Scientist: The target is an RNase H type-1 domain-containing protein from Prevotellaceae.

Target sequence: MIKKFLFNEFGVCKNPDKTEIGSGIPHIEISTAYVRGKWTYGVTYMLADRGGAFGTNLSNTNWFKTQEDAIEHALNWVKHWLNVQIEQERNRNSSVCKSAAKILKEIENLLPKKRYVQLELFDF

Starting binder: MEEEVREAFESIRDPMLYVRNLGLALSGDESALEHFSPNMRAVVRVLKKKYGGKPGEPVDFDFYEVIRIALERGVDPEEIREFQ

Predicted structure:
Amino acid sequence: MIKKFLFNEFGVCKNPDKTEIGSGIPHIEISTAYVRGKWTYGVTYMLADRGGAFGTNLSNTNWFKTQEDAIEHALNWVKHWLNVQIEQERNRNSSVCKSAAKILKEIENLLPKKRYVQLELFDF
Amino acid sequence: MEEEVREAFESIRDPMLYVRNLGLALSGDESALEHFSPNMRAVVRVLKKKYGGKPGEPVDFDFYEVIRIALERGVDPEEIREFQ
């Protein structure tokens, strides 16, 4: 049974389901909510001295049939953002790159291994 | 100024909650402003003009820049770290 998700006057979910990756710094928090038959997500992301967020919002453009699909899309979004951070800091040998690499490994462990095996068979 | 900025950043007790509400406010959720001190809310509103996010779109920011702007506008370091 899916709980009732509540949205404030700005369209942001007040009580989303949360998936946490890491703690302190670095830390990723994926928020999901269900409304009008579909799931959407928001993310809070923090890495060393940089970060950002976007809400689990009625105005979001990405909607999914299942919570798992929403979480997977959010994980891939964060993975992309982390890779951008690594590329920007590669020649500076900063703690940003180490923190990003660590949390990327945690994200890879959350992504479906069955899909990885199938992709390996098709992509090679 | 760099030392003062670093010390203010390191004194934030719940940086994840701070980041979440800052990002929400910058992308249009004005209820997130309730968690900041009045002087810090004024800073966030200035940052909103600069970053101008849309609901549901990511807003990326540099923590040191945010804190530096707050300090330059006279926000007390204690007010910068204050968050409810």
């Amino acid at each position: 049974m899916i709980k009732k998700f509540l949205f404030n006057e700005f369209g942001v979910c007040k009580n989303p389901d949360k998936t946490e990756i890491g703690s302190g710094i670095p830390h990723i928090e994926i928020s999901t909510a269900y409304v009008r038959g579909k799931w959407t997500y928001g993310v809070t992301y923090m890495l060393a001295d940089r970060g950002g967020a976007f809400g689990t919002n009625l105005s979001n453009t990405n909607w999914f049939k299942t919570q798992e699909d929403a979480i997977e899309h959010a994980l891939n979004w964060v993975k992309h953002w982390l890779n951008v951070q690594i590329e920007q800091e590669r020649n500076r040998n900063s703690s940003v790159c180490k923190s990003a690499a660590k949390i990327l490994k945690e994200i890879e462990n959350l992504l479906p291994k069955k899909r990885y095996v199938q992709l390996e068979l098709f992509d090679f | 100024m760099e030392e003062e900025v670093r010390e203010a950043f390191e004194s934030i007790r719940d940086p994840m909650l701070y980041v979440r509400n800052l990002g929400l406010a910058l992308s249009g959720d004005e209820s997130a402003l309730e968690h900041f001190s009045p002087n810090m809310r004024a800073v966030v509103r200035v940052l909103k003009k600069k970053y101008g996010g849309k609901p549901g779109e990511p807003v990326d920011f540099d923590f040191y820049e945010v804190i530096r702007i707050a300090l330059e506008r006279g926000v007390d370091p204690e007010e910068i770290r204050e968050f409810q």

All structures and binding effects here are computed, with nothing measured.

The binder's strand residue Phe61 rests on target Gly51 and Gly52, with a backbone hydrogen bond to Gly51. How does p.Phe61Val rate for predicted binding?

Colleague: Neutral, most likely, so the starting binder remains the working design. Valine loses the ring's packing but keeps that bond, suggesting the ring is dispensable.

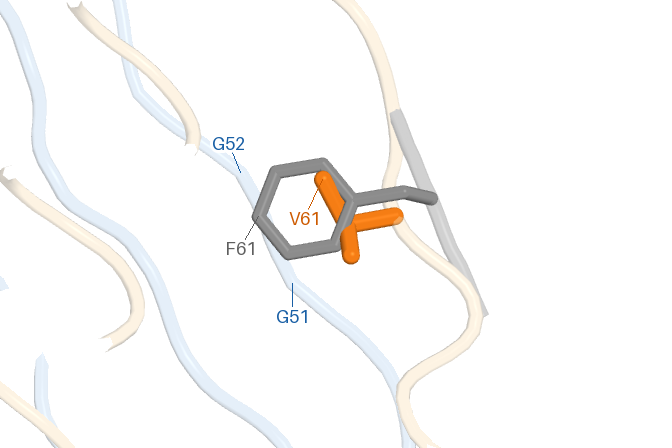
Binder p.Phe61Val beside target Gly51 and Gly52, with the old side chain gray, the new one orange and target residues blue. Each close-up shows one of several predicted models, with close polar atoms joined by dashes; some don't hold up in repeat predictions, and the text doesn't count them.

Scientist: Binder loop residue Pro58 lies against target Phe54 and Trp77. Is p.Pro58Tyr predicted to bind better, worse or equivalently?

Colleague: Worse. Tyrosine adds hydrogen bonds to target Tyr45 and Trp81, but binder Asp60 loses its bond to Trp81, and binder Ser31 its bond to target Asn8. The bulky ring may disturb existing interactions.

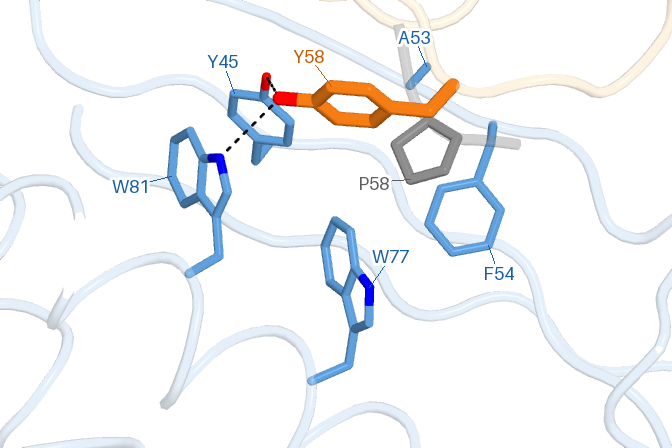
Binder p.Pro58Tyr with target Tyr45, Phe54, Trp77 and Trp81.

Scientist: Binder Glu30, in the third helix, touches target Phe10, while Pro58 has its aromatic partners. Does p.Glu30Arg + p.Pro58Ala tighten or loosen the modelled complex?

Colleague: Neither, so the pair is left out. Both replacements keep those partners, suggesting that neither the negative charge nor the proline ring is essential.

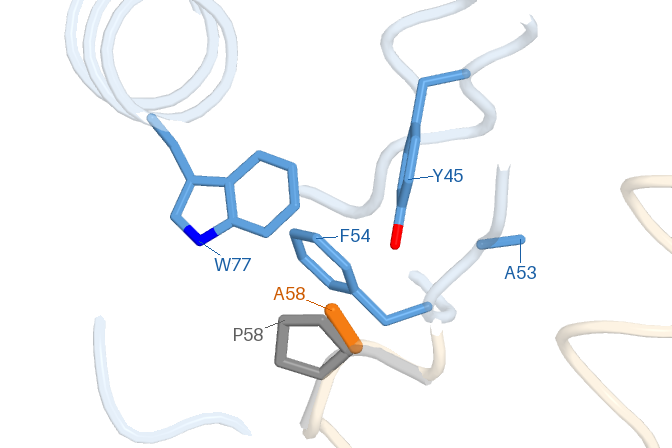
Binder p.Pro58Ala near target Phe54 and Trp77.

Scientist: Binder loop residue Pro55 only grazes target Asn57 and Ser59. Would p.Pro55Ile bind better or worse?

Colleague: Better, by prediction, and it becomes the working design. Isoleucine settles against target Val12 and Asn57, probably covering greasy surface that proline cannot reach.

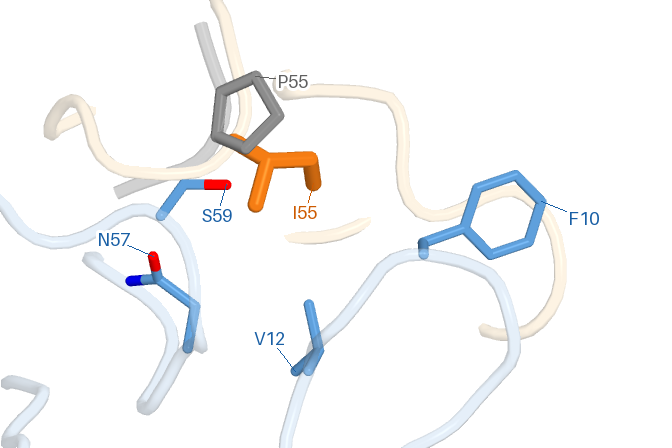
Binder p.Pro55Ile with target Val12, Asn57 and Ser59.

Scientist: Binder Ser31, in the third helix, hydrogen-bonds to target Asn8, and Pro58 meets target Phe54 and Trp77. Is complex formation favoured or disfavoured by p.Ser31Val + p.Pro58Lys?

Colleague: Strongly disfavoured in the prediction. Valine touches target Asn8 and Phe10 but cannot make serine's bond. Lysine keeps the aromatic partners, while binder Ile55 loses its packing. The lost hydroxyl or the added charge could be responsible.

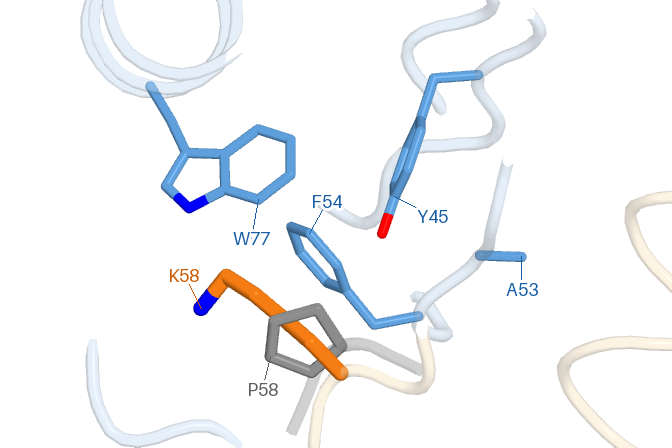
Binder p.Pro58Lys near target Phe54 and Trp77.

Scientist: Binder loop residue Asp29 hydrogen-bonds to target Asn8 and touches Phe10 and Val12. Binder Phe63, in the fifth helix, bonds backbone to backbone with target Asp49. How does p.Asp29Asn + p.Phe63Leu rate?

Colleague: Most likely very harmful to predicted binding. The binder cannot be placed reliably, so contacts offer no explanation, and neither mutation can be singled out.

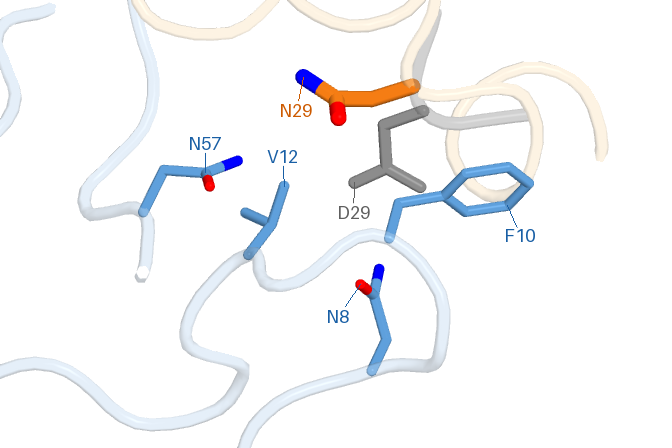
Binder p.Asp29Asn with target Asn8, Phe10 and Val12.

Scientist: Binder Tyr64, in the fifth helix, leans on target Asp49. Is p.Tyr64Asn better, worse or equivalent?

Colleague: Equivalent in predicted binding, so tyrosine stays. Asparagine hydrogen-bonds to Asp49, apparently an even trade for the packing.

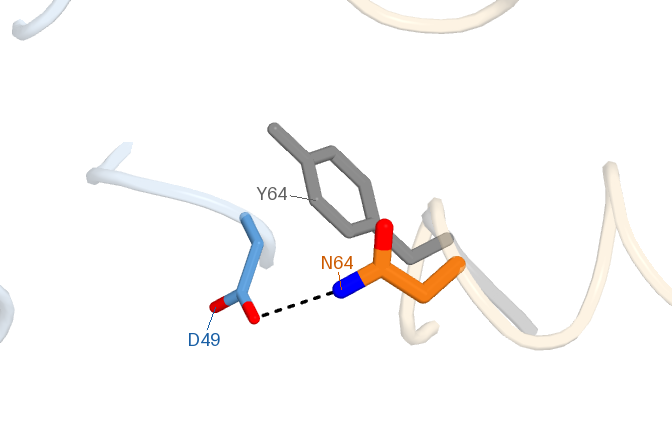
Binder p.Tyr64Asn beside target Asp49.

Scientist: At that same contact with target Asp49, does p.Tyr64Leu tighten or loosen the complex?

Colleague: Neither; modelled binding is about unchanged. Leucine also rests on Asp49, so an aromatic ring seems unnecessary.

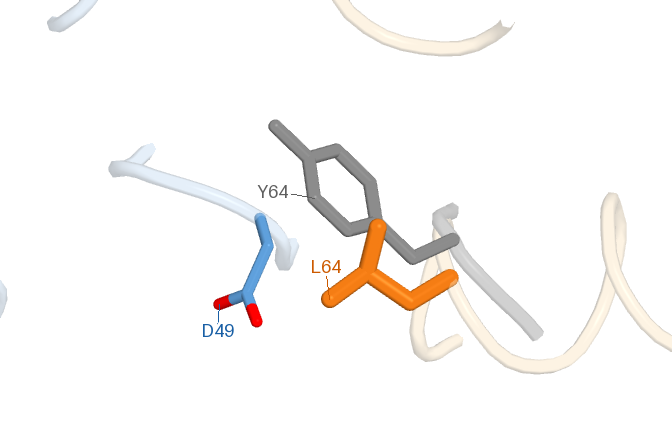
Binder p.Tyr64Leu beside target Asp49.

Scientist: Binder strand residue Val59 pairs its backbone with target Ala53. Would p.Val59Leu bind better or worse than the working design?

Colleague: Worse, the prediction says. That pairing survives, but binder Phe63 loses its backbone bond to target Asp49, and binder Phe9 leaves target Ile25. Valine's beta-branched shape suits strands and may position this segment better.

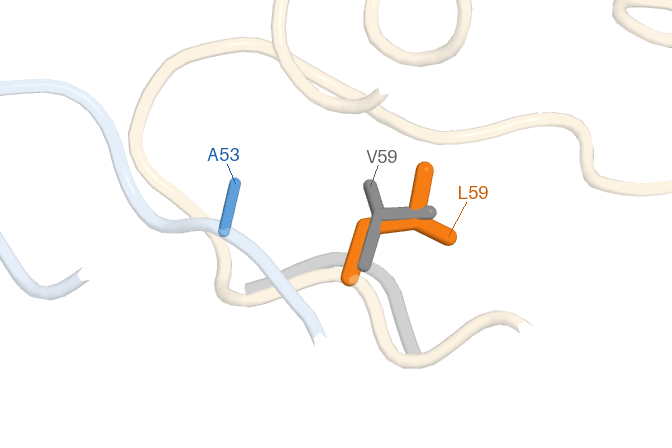
Binder p.Val59Leu beside target Ala53.

Scientist: Returning to binder Tyr64 against target Asp49, does p.Tyr64Lys favour or disfavour complex formation?

Colleague: Neither, as modelled, so it is left out. Lysine touches Asp49 without forming a salt bridge. This position seems fairly indifferent to side-chain chemistry.

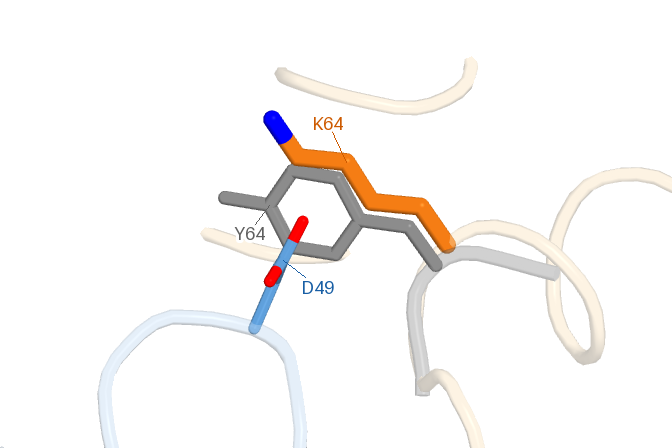
Binder p.Tyr64Lys beside target Asp49.

Scientist: Binder Gly23, in the second helix, scarcely reaches target Ala53, and binder loop residue Gly53 has no lasting target contact. How does p.Gly23Ala + p.Gly53Lys rate?

Colleague: Most likely beneficial to predicted binding, and both join the working design. The new methyl group meets target Ala53, and binder Leu24 gains target Val12, while the lysine finds no steady partner. Alanine may fill a gap and stabilize the helix, but the mutations' contributions cannot be separated.

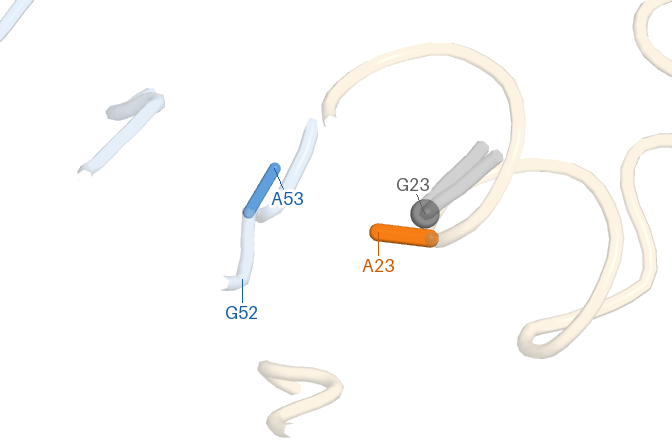
Binder p.Gly23Ala with target Gly52 and Ala53.

Scientist: Binder loop residue Gly28 just brushes target Phe10. Is p.Gly28Val better, worse or equivalent?

Colleague: Equivalent in the prediction, so glycine stays. Valine and several other binder residues gain contact with Phe10, but binder Asp29 loses both Phe10 and its bond to target Asn8. The changes may cancel.

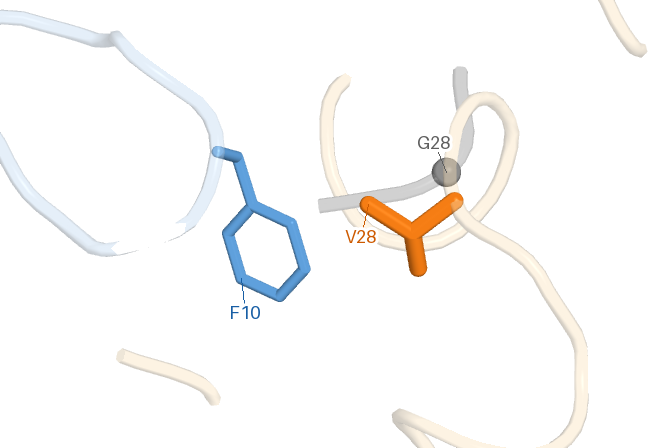
Binder p.Gly28Val beside target Phe10.

Scientist: Binder Arg20, in the second helix, now hydrogen-bonds to the backbone of target Cys13 and lies against Thr44. Does p.Arg20Gln tighten or loosen the modelled complex?

Colleague: It tightens the complex and enters the working design. Glutamine hydrogen-bonds to target Glu29 and Thr44. Its shorter, neutral amide can both donate and accept bonds, which probably suits this polar patch.

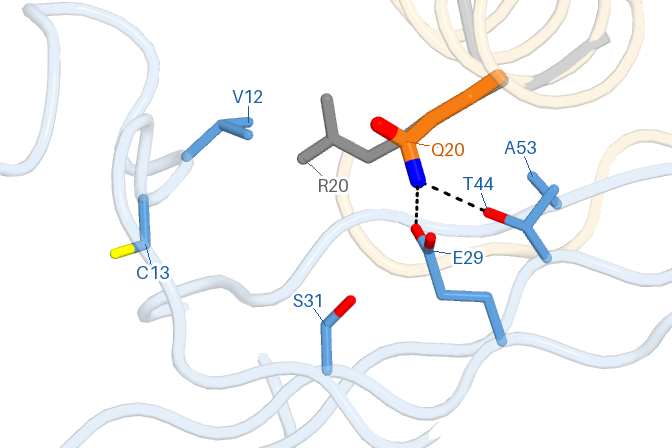
Binder p.Arg20Gln with target Cys13, Glu29 and Thr44.

Scientist: Binder Phe63 now covers target Met46, Asp49, Arg50 and Gly51, with its backbone bond to Asp49. Would p.Phe63Arg bind better or worse?

Colleague: About the same, by prediction, so phenylalanine stays. Arginine keeps those contacts and bonds to the backbone of target Ala48, but binder Phe9 and Val19 lose target Met46. A long side chain can apparently stand in for the ring.

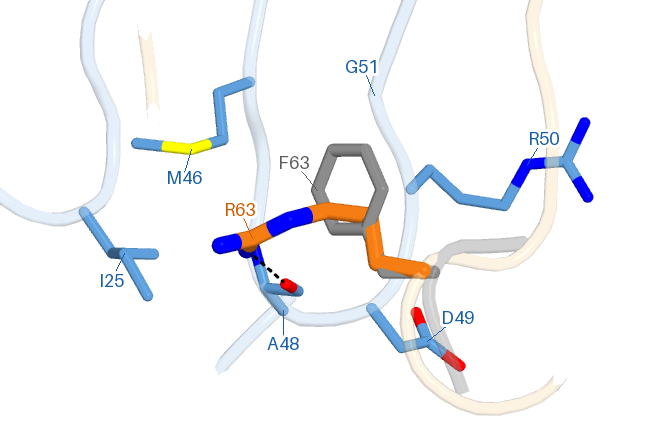
Binder p.Phe63Arg with target Met46, Ala48, Asp49, Arg50 and Gly51.

Scientist: Binder Ser31 still hydrogen-bonds to target Asn8. Does p.Ser31Asn favour or disfavour complex formation?

Colleague: Neither, as modelled, so serine stays. Asparagine bonds to target Glu9 instead, suggesting that one polar partner can replace another.

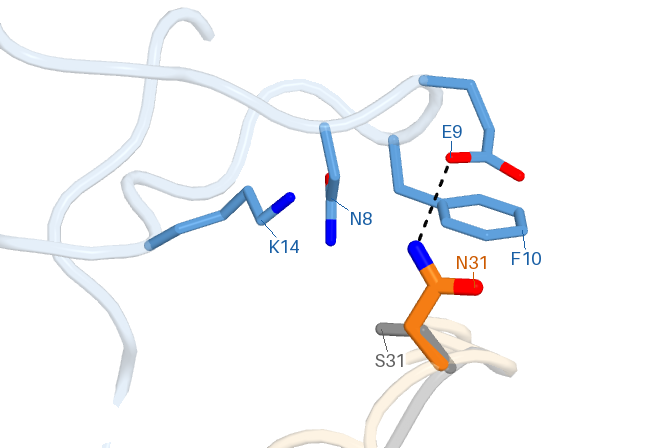
Binder p.Ser31Asn with target Asn8 and Glu9.

Scientist: Binder Met16, in the second helix, nestles among target His27, Ile28, Glu29, Thr44 and Met46. How does p.Met16Tyr rate?

Colleague: Most likely harmful to predicted binding. Tyrosine loses Ile28, and binder Phe9, Val19 and Leu24 each lose a contact. A rigid ring probably fits this site less well than flexible methionine.

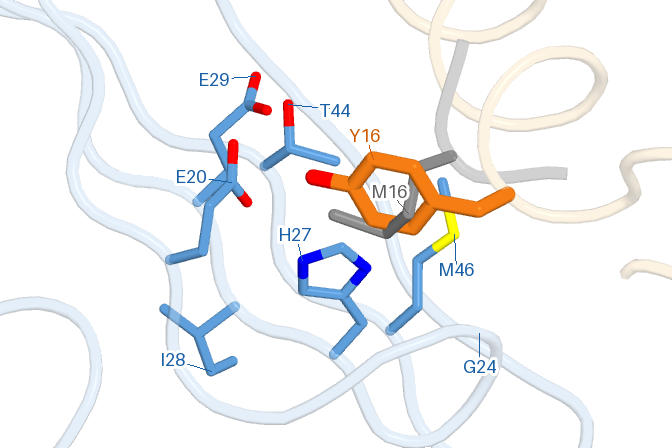
Binder p.Met16Tyr with target His27, Ile28, Glu29, Thr44 and Met46.

Scientist: Which design is best overall?

Colleague: The one carrying p.Arg20Gln + p.Gly23Ala + p.Gly53Lys + p.Pro55Ile. It is predicted to bind far better than the starting binder, with a confidently modelled interface.

Final sequence: MEEEVREAFESIRDPMLYVQNLALALSGDESALEHFSPNMRAVVRVLKKKYGKKIGEPVDFDFYEVIRIALERGVDPEEIREFQ

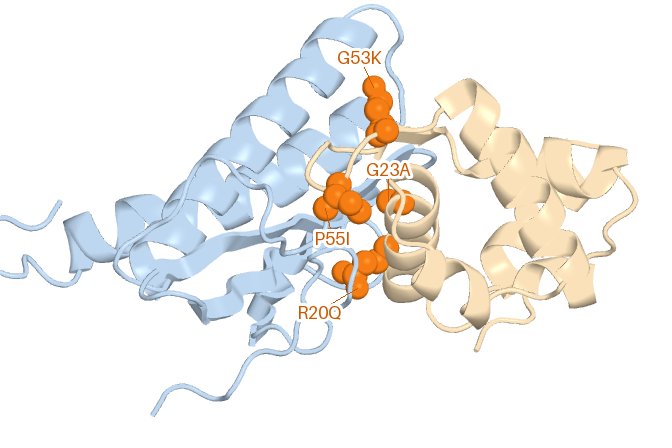
The whole final complex, with the target pale blue, the binder pale orange and side chains that differ from the start as orange spheres.

Scientist: What does this target want from a binder?

Colleague: The predictions favour backbone pairing from binder residues 59, 61 and 63 to target Ala53, Gly51 and Asp49, with valine preferred over leucine at 59. Alongside, binder Asp60 bonds to target Tyr45 and Trp81, and a compact residue at 58 meets target Phe54 and Trp77.

On the binder's second helix, they favour flexible methionine at 16, glutamine at 20 for target Glu29 and Thr44, and alanine at 23, seen only together with Lys53. Hydrophobic isoleucine at binder position 55 covers target Val12. Near target Asn8, they support keeping binder Asp29 and a polar residue at 31.

Binder positions 61 and 64 look tolerant, and 63 accepts arginine. The predictions argue against tyrosine at 16 or 58 and against the pairs p.Ser31Val + p.Pro58Lys and p.Asp29Asn + p.Phe63Leu. They favour new contacts that leave the existing ones in place.